A binder for this phage tail assembly chaperone from Paracoccaceae faced a problem of mixed chemistry. The site combined helices and loops, with aromatic and aliphatic side chains lying among hydroxyls, amides and charges. Covering nonpolar surface is generally favorable, but any polar group stripped of water along the way needs a new partner.

The target sequence, possibly a single domain of the chaperone: MLKIIKNPTFKTSVRVFVPVDNGQTEQTFTVEFRALTRSEAASFDAVSAEGADEFLRRIVVGWEGAVDSDGDAFEYSAANLDTLIDIPFVRQALTTAYFSATSGVKAAKRGN

The starting design, a minibinder of 93 residues: MSEEEIKEEIRKVVRRQLRILRRFLRENPEVKRGYAIMNFRVAGRRYWANALFWFDPETGEYDFFYIVQGSLEEKPSVDVHLPSGEVVELPLN

Co-folded model of the target and the binder:
């Protein structure tokens, strides 16, 4: 039996590769995404910064496991999302995790 | 170059890279879905895009959805993420 949910939400671990001296270090947090329909996905300007930001704001609906520089919880909010998507390696991680999850591609094995 | 001219150049580059991806997919028909990460330059700026792809049995063709953003990479690339978790870097020539 198929249950129709137009915009299901789902949680996935997001791997963020943070730049460090001579390389990268992996950090992770759990993000809740909202899956878009094809028509919703097509509504964004695919080649503009504004369209990319609107896409990210539409798909990210929560997270857990983010902390600020003081070690306090960096809670989900519209303002805090704007902070995350302004960081290139974070926005890249969010976008890749969404595409990976919705395409059915298995996450790359750690340490490969 | 105006903002609209830059966007049109971005579309041209993406279309070229998607043709490379389509060729790979035609040569690998067992791959029915996945995504690619594309890196490129336009007007001295670096961009990257994620492109979701899937085979549409009604048309017999692959369809794409993509979003273009800034890039952390230095060189042009197309990296295909297969359902197995394997990543294949495509030749651009």
């Amino acid at each position: 039996m198929l249950k129709i949910i137009k915009n299901p939400t789902f949680k996935t671990s997001v791997r963020v590769f943070v730049p460090v001296d001579n390389g990268q270090t992996e950090q992770t947090f759990t993000v809740e995404f909202r899956a878009l329909t094809r028509s919703e996905a097509a509504s964004f300007d695919a080649v503009s910064a504004e369209g990319a930001d609107e896409f990210l704001r539409r798909i990210v609906v929560g997270w857990e496991g983010a902390v600020d520089s003081d070690g306090d919880a960096f809670e989900y909010s519209a303002a805090n999302l704007d902070t995350l998507i302004d960081i290139p390696f974070v926005r890249q991680a969010l976008t890749t995790a969404y595409f990976s999850a919705t395409s059915g591609v298995k996450a790359a094995k750690r340490g490969n | 170059m105006s903002e609209e001219e830059i966007k049109e150049e971005i579309r041209k580059v993406v279309r070229r890279q998607l043709r490379i991806l389509r060729r790979f997919l035609r040569e690998n028909p067992e791959v029915k879905r996945g995504y690619a990460i594309m890196n490129f330059r336009v007007a001295g700026r670096r961009y990257w895009a994620n492109a979701l792809f899937w085979f549409d049995p009604e048309t017999g063709e692959y369809d794409f959805f993509y979003i273009v953003q800034g890039s952390l990479e230095e060189k042009p690339s197309v990296d295909v993420h297969l359902p197995s978790g394997e990543v294949v870097e495509l030749p651009l020539n």

Every structure here was predicted, and every verdict on binding was computed from those models rather than measured. Each mutant was made from the incumbent, the best design up to that point, and compared with it.

The first mutant combined R11L in the binder's helix 1 with G34R in strand 1. R11 had rested against target V47, while G34 only grazed target S103 and V105. The mutant ranked far worse than the starting design. It could not be placed reliably on the target, so there were no contacts to show which mutation was responsible.

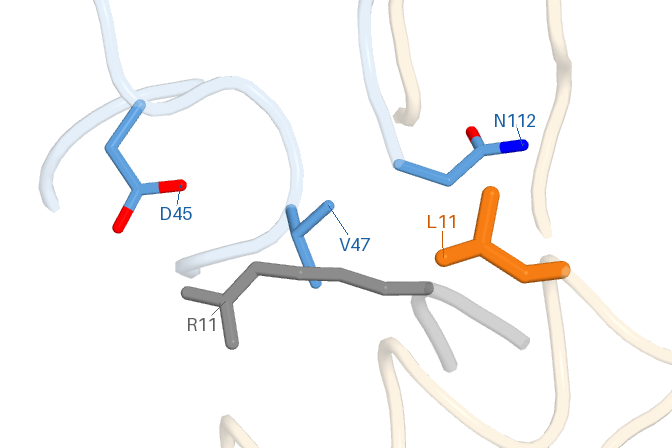
R11L near target D45, V47 and N112, with the old side chain gray, the new one orange and target residues blue. Each close-up shows one of several predicted models, with close polar atoms joined by dashes; the description keeps to bonds found in a majority of the models.

I67M altered a strand 3 residue that lay against target A52 and F55. This was predicted to weaken binding. Methionine kept both partners and also reached target A46, while binder R33 picked up target G104. Extra contact need not mean a better fit: a flexible methionine may have cost more to hold in place than the branched isoleucine.

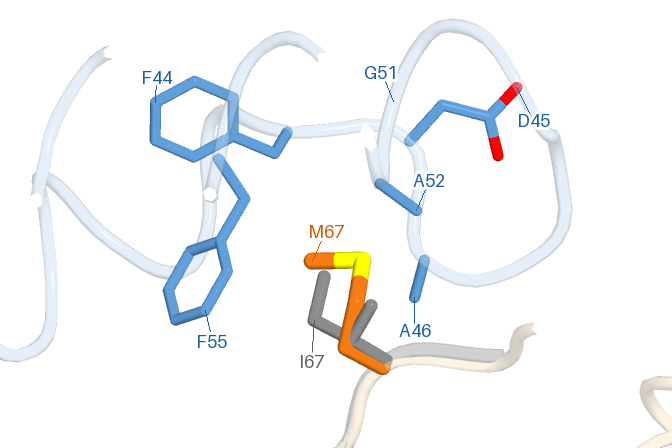
I67M with target A46, A52 and F55.

F65Y in strand 3 came with L82S in strand 4. F65 had nestled among target A41, F55 and F99, whereas L82 just brushed target V105. The result was a poorer predicted binder. Y65 only skimmed target A42 and F99, and S82 remained marginal. Binder W54 lost target R38, and binder P83 lost its backbone hydrogen bond to target K106. The tyrosine hydroxyl may have been awkward to bury, or serine may have loosened strand 4.

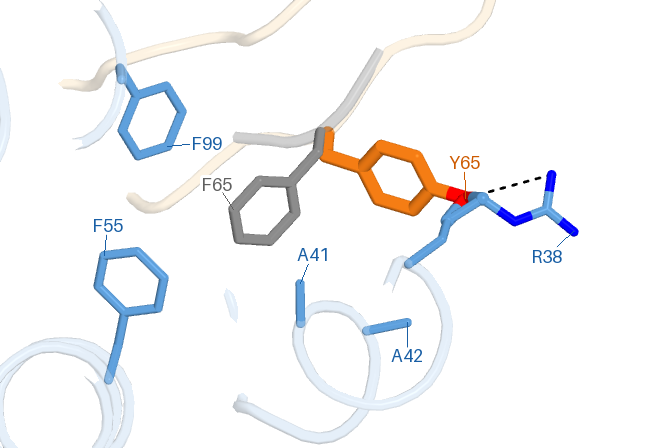
F65Y with target A41, A42, F55 and F99.

Q69F and L72A changed strand 3 and the following loop. Q69 had touched target A52 and hydrogen-bonded to target R91 and T95, and L72 had leaned on target F89. The pair ranked worse. F69 met target A52, L56 and T95 without those hydrogen bonds, and A72 made only glancing contact with target Q92. Either the polar or the nonpolar loss could have accounted for the decline.

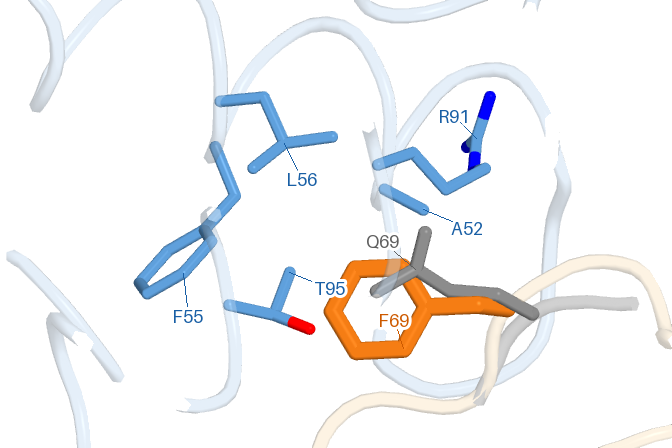
Q69F with target A52, L56, R91 and T95.

Y35V and F65W replaced two aromatic residues at once. Y35, on strand 1, had covered target T96, F99, S100 and V105, and F65 had met target A41, F55 and F99. Predicted binding weakened, and no dependable arrangement of the complex emerged. Valine was plausibly too short to cover the tyrosine's patch, although this mutant could not separate the two mutations.

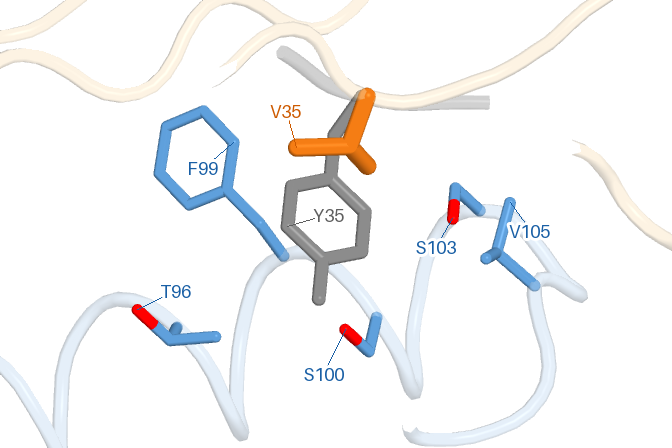
Y35V with target T96, F99, S100 and V105.

R33N shortened a strand 1 side chain that hydrogen-bonded to the backbone of target S103. The ranking hardly moved, and the starting design remained the incumbent. Asparagine bonded to the same backbone, suggesting that a neutral polar group could do the arginine's job.

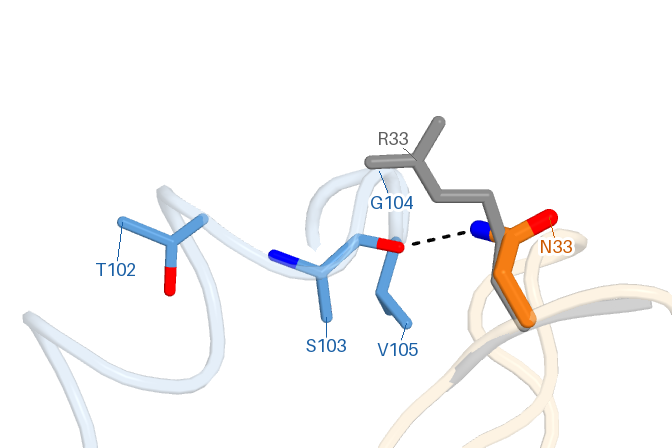
R33N with target T102, S103 and G104.

Q17R added a positive charge to helix 1, where glutamine had no persistent contact with the target. This mutant ranked better and became the incumbent. Arginine had no persistent contact either, so the interface did not explain the gain. An effect on helix stability or long-range electrostatics was possible.

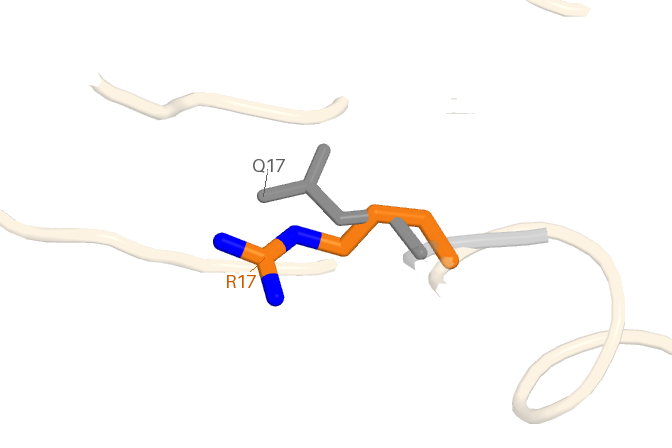
Q17R, with no target residue near enough to draw.

With Q17R carried forward, K7E and R11M were introduced in the same helix. K7 had formed a salt bridge with target D45 and touched target V47 and S48, and R11 also touched V47. This was a far poorer predicted binder. Both new residues kept the packing, but E7 put a negative charge beside D45. Turning attraction into repulsion was the likeliest cause, though R11M may have contributed.

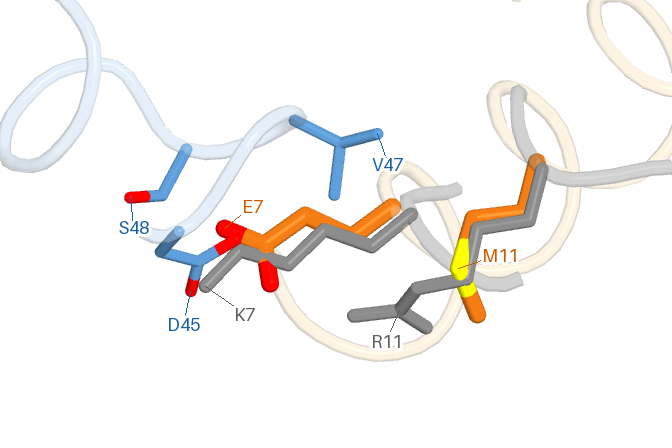
K7E and R11M with target D45, V47 and S48.

F65W was then made alone, enlarging the ring that sat against target A41, F55 and F99. Predicted binding was essentially unchanged, and the mutation was not kept. Tryptophan retained those partners and hydrogen-bonded to the A41 backbone, while binder I67 gained target A46 and F99. However, target R38 lost its packing with binder W54 and its salt bridge with binder D63, perhaps cancelling the gains. This tolerance of tryptophan cast suspicion on Y35V in the earlier pair.

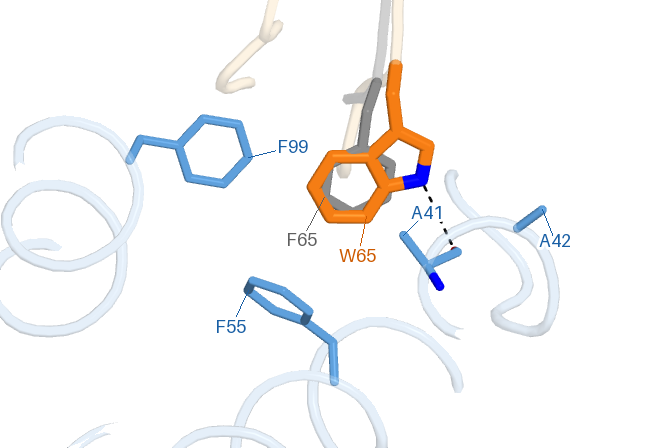
F65W with target A41, A42, F55 and F99.

The next mutant joined F65W, at that same aromatic patch, to R46P in strand 2, where arginine had no regular target partner. It was a better predicted binder, and both mutations entered the incumbent. W65 and binder I67 made the same gains as before, this time without the losses at target R38, and binder N50 gained packing against target T95. Since F65W alone had been neutral, R46P appeared to matter, by itself or together with tryptophan. Proline did not engage the target and may have acted by restricting the binder's backbone.

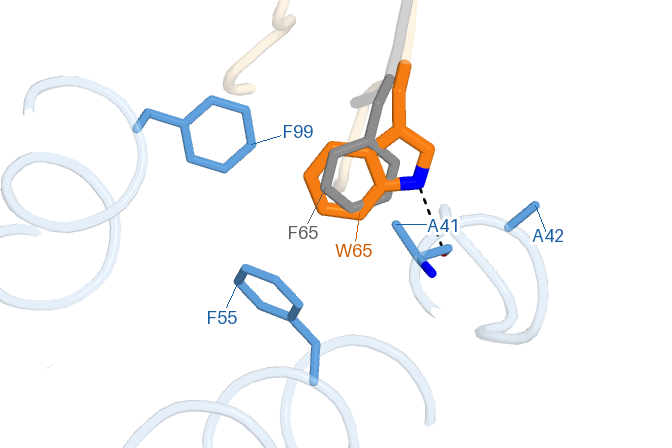
F65W, from the mutant also carrying R46P, with target A41, F55 and F99.

Q69L removed the strand 3 amide that touched target A52 and hydrogen-bonded to target R91 and T95. It ranked about level with the incumbent and was set aside. Leucine lay against target R91 and Q92, while binder N50 lost its packing with T95. Nonpolar contact apparently made up for the hydrogen bonds, so their loss alone probably did not explain the result for Q69F with L72A.

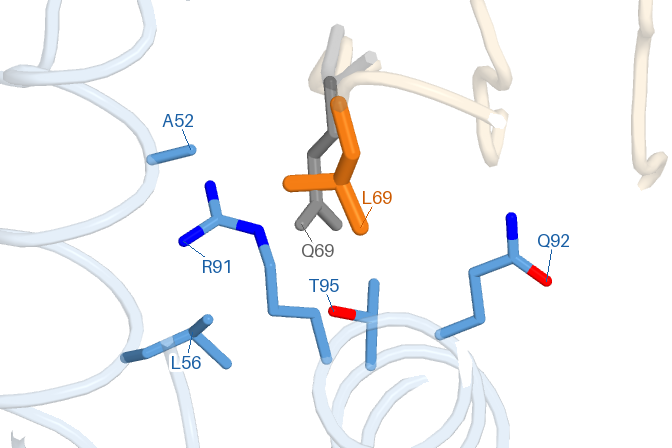
Q69L with target A52, R91, Q92 and T95.

I67V trimmed one carbon from a side chain that now reached target A46, A52, F55 and F99. The mutant ranked worse. Valine held A52 and F55 but fell short of A46 and F99, and new packing between binder Q69 and target R91 did not compensate. Together with I67M, this suggested that both the length and the shape of isoleucine suited the pocket.

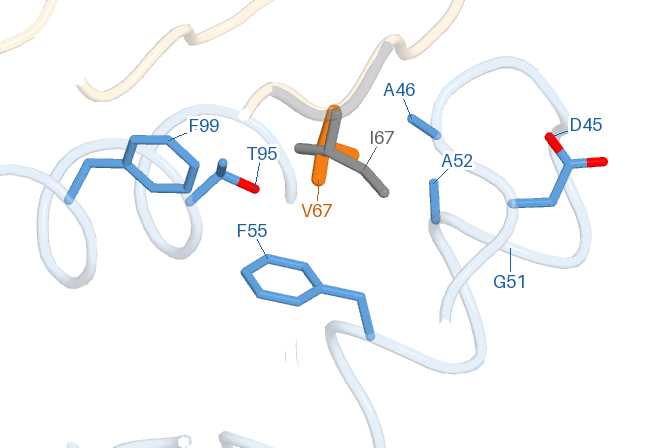
I67V with target A46, A52, F55 and F99.

I67E changed the same pocket residue, accompanied by S71Q in the loop, where serine had lightly touched target Q92. Binding was predicted to weaken greatly, and the model gave no trustworthy placement. Burying a carboxylate among alanines and phenylalanines would be costly, making I67E the likelier cause, though it was not tested alone.

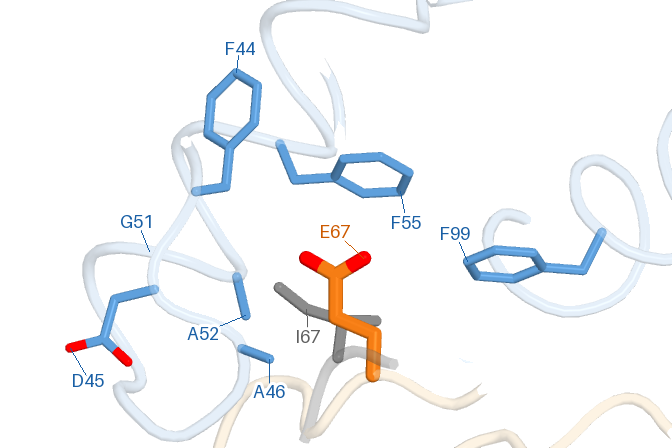
I67E with target A46, A52, F55 and F99.

D63K reversed a charge on strand 3 that had no lasting target contact in the incumbent. It made no appreciable difference to the ranking and was not retained. Lysine likewise found no stable partner, although binder S71 gained a hydrogen bond to target Q92. The position probably remained largely in water, where either charge could be accommodated.

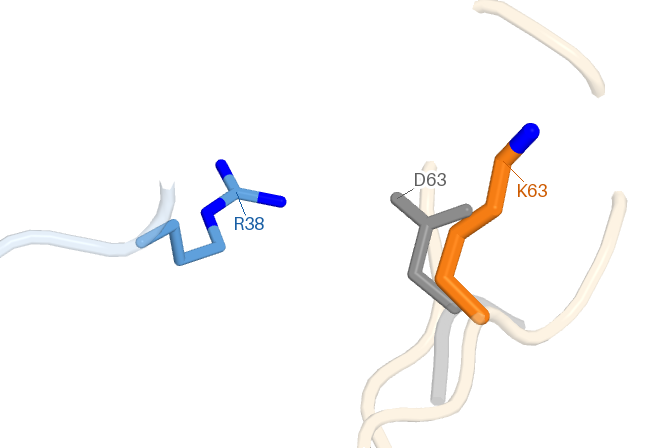
D63K with target R38.

G34F in strand 1 was paired with S71D in the loop. Both original residues had only faint contacts, G34 with target S103 and V105, and S71 with target Q92. The mutant ranked far worse, and its binding mode could not be modelled with confidence. Both large replacements of G34 had now accompanied steep declines, hinting at a lack of room there. Yet so had both replacements of S71, and neither position had been changed alone.

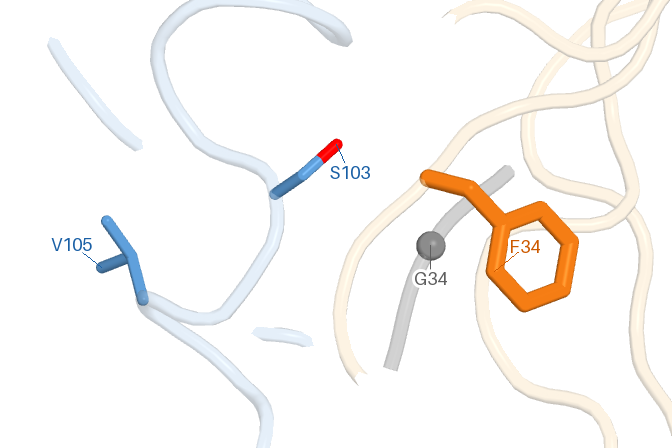
G34F with target S103 and V105.

W48R exchanged an aromatic side chain for a charged one on strand 2, where tryptophan had lain over target Q92 and T95. The mutation was predicted to strengthen binding greatly and joined the incumbent. Arginine kept contact with Q92 and hydrogen-bonded to target T96. Its long stem and polar tip probably suited this polar stretch of helix better than an indole ring did.

The surrounding packing shifted too, and may have shared in the effect. Binder Y35 traded target T96 for S103, binder W65 gained target Y98, and binder Q69 gained target R91. Packing was lost between binder R33 and target S103, and between binder I67 and target A46.

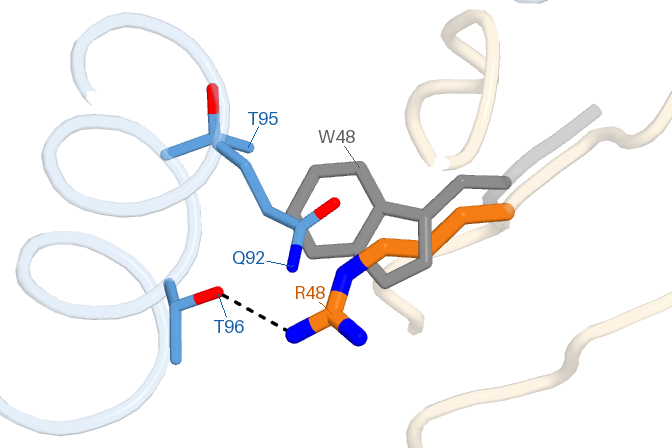
W48R with target Q92, T95 and T96.

V87N put an amide on strand 5, where valine had no consistent contact with the target. The mutant ranked much the same, and the incumbent stood. Asparagine made no consistent contact either, as expected for a position outside the main interface.

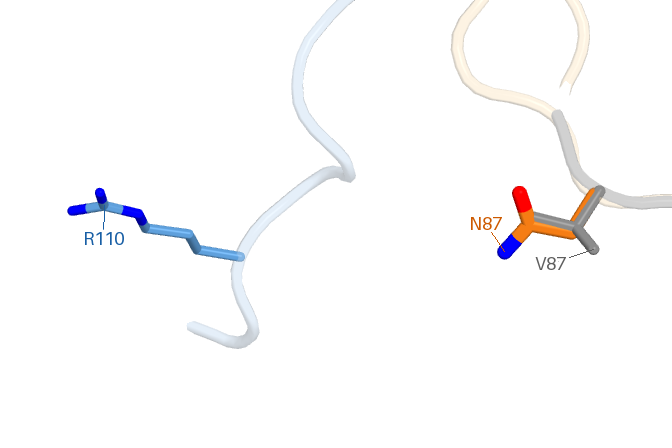
V87N with target R110.

L82I moved the branch point of a strand 4 side chain that just brushed target V105. Predicted binding held steady, and leucine was retained. Isoleucine touched V105 just as lightly, presumably too little for the difference in shape to matter.

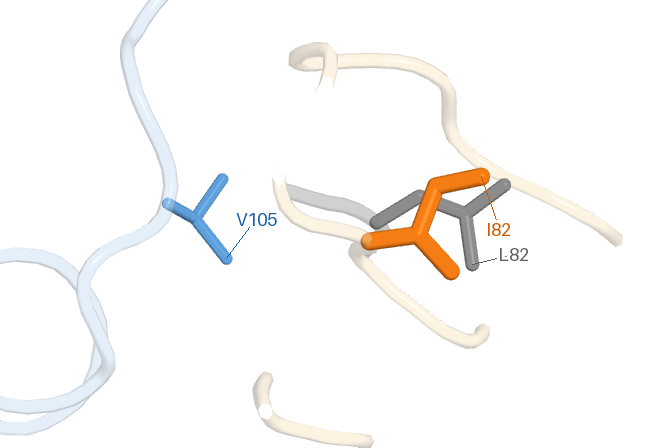
L82I with target V105.

L72K in the loop was combined with E86S in strand 5. L72 had rested on target P88, F89 and Q92, while E86 had no settled target partner. The pair gave a poorer predicted binder. Neither new residue maintained contact with the target, although the backbone of binder G70 gained a hydrogen bond to target R91. Loss of the leucine's nonpolar packing was the simplest reading, and it also fitted the mutant containing L72A, though neither mutation was isolated.

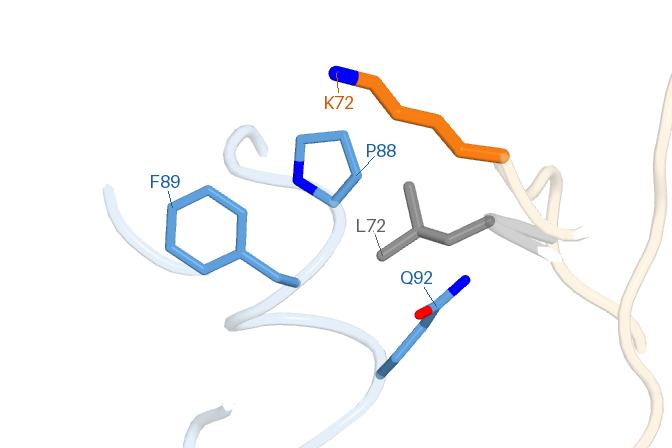
L72K with target P88, F89 and Q92.

The best design overall carried Q17R, R46P, W48R and F65W. It ranked far better than the start, and its interface was predicted with confidence.

Its sequence: MSEEEIKEEIRKVVRRRLRILRRFLRENPEVKRGYAIMNFRVAGRPYRANALFWFDPETGEYDFWYIVQGSLEEKPSVDVHLPSGEVVELPLN

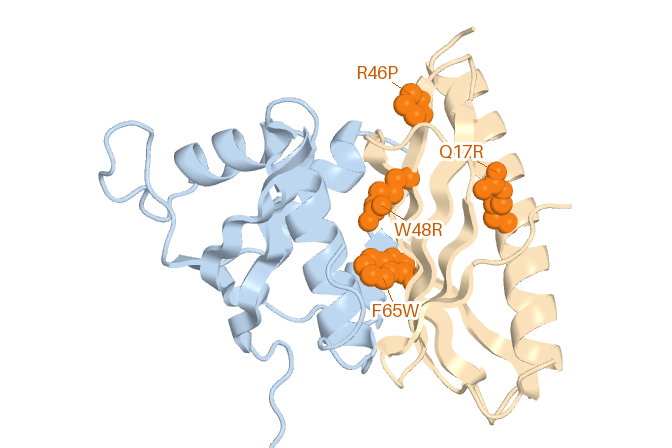
The whole final complex, with the target pale blue, the binder pale orange and the side chains that differ from the start as orange spheres.

The predictions favored a binder that laid a largely nonpolar sheet over target F55 and F99. That meant isoleucine at binder position 67, tryptophan or phenylalanine at 65, and probably a large ring at 35, supported by binder N50 and L52. Binder L72 covered target P88 and F89. On the polar surface, they favored arginine at 48 to reach target T96, and accepted arginine or asparagine at 33 and glutamine or leucine at 69. In helix 1, K7 paired with target D45 while I10 and R11 covered target V47, and binder V68 and P83 made backbone hydrogen bonds to target A46 and K106, respectively. Binder R17, and P46 alongside W65, were favored without lasting contacts of their own.

The predictions most clearly disfavored a shorter or more flexible side chain at binder position 67. On the less certain evidence of paired mutations, they also argued against an acid at 7 or 67, bulk at 34, tyrosine at 65, and giving up the tyrosine at 35 or the leucine at 72.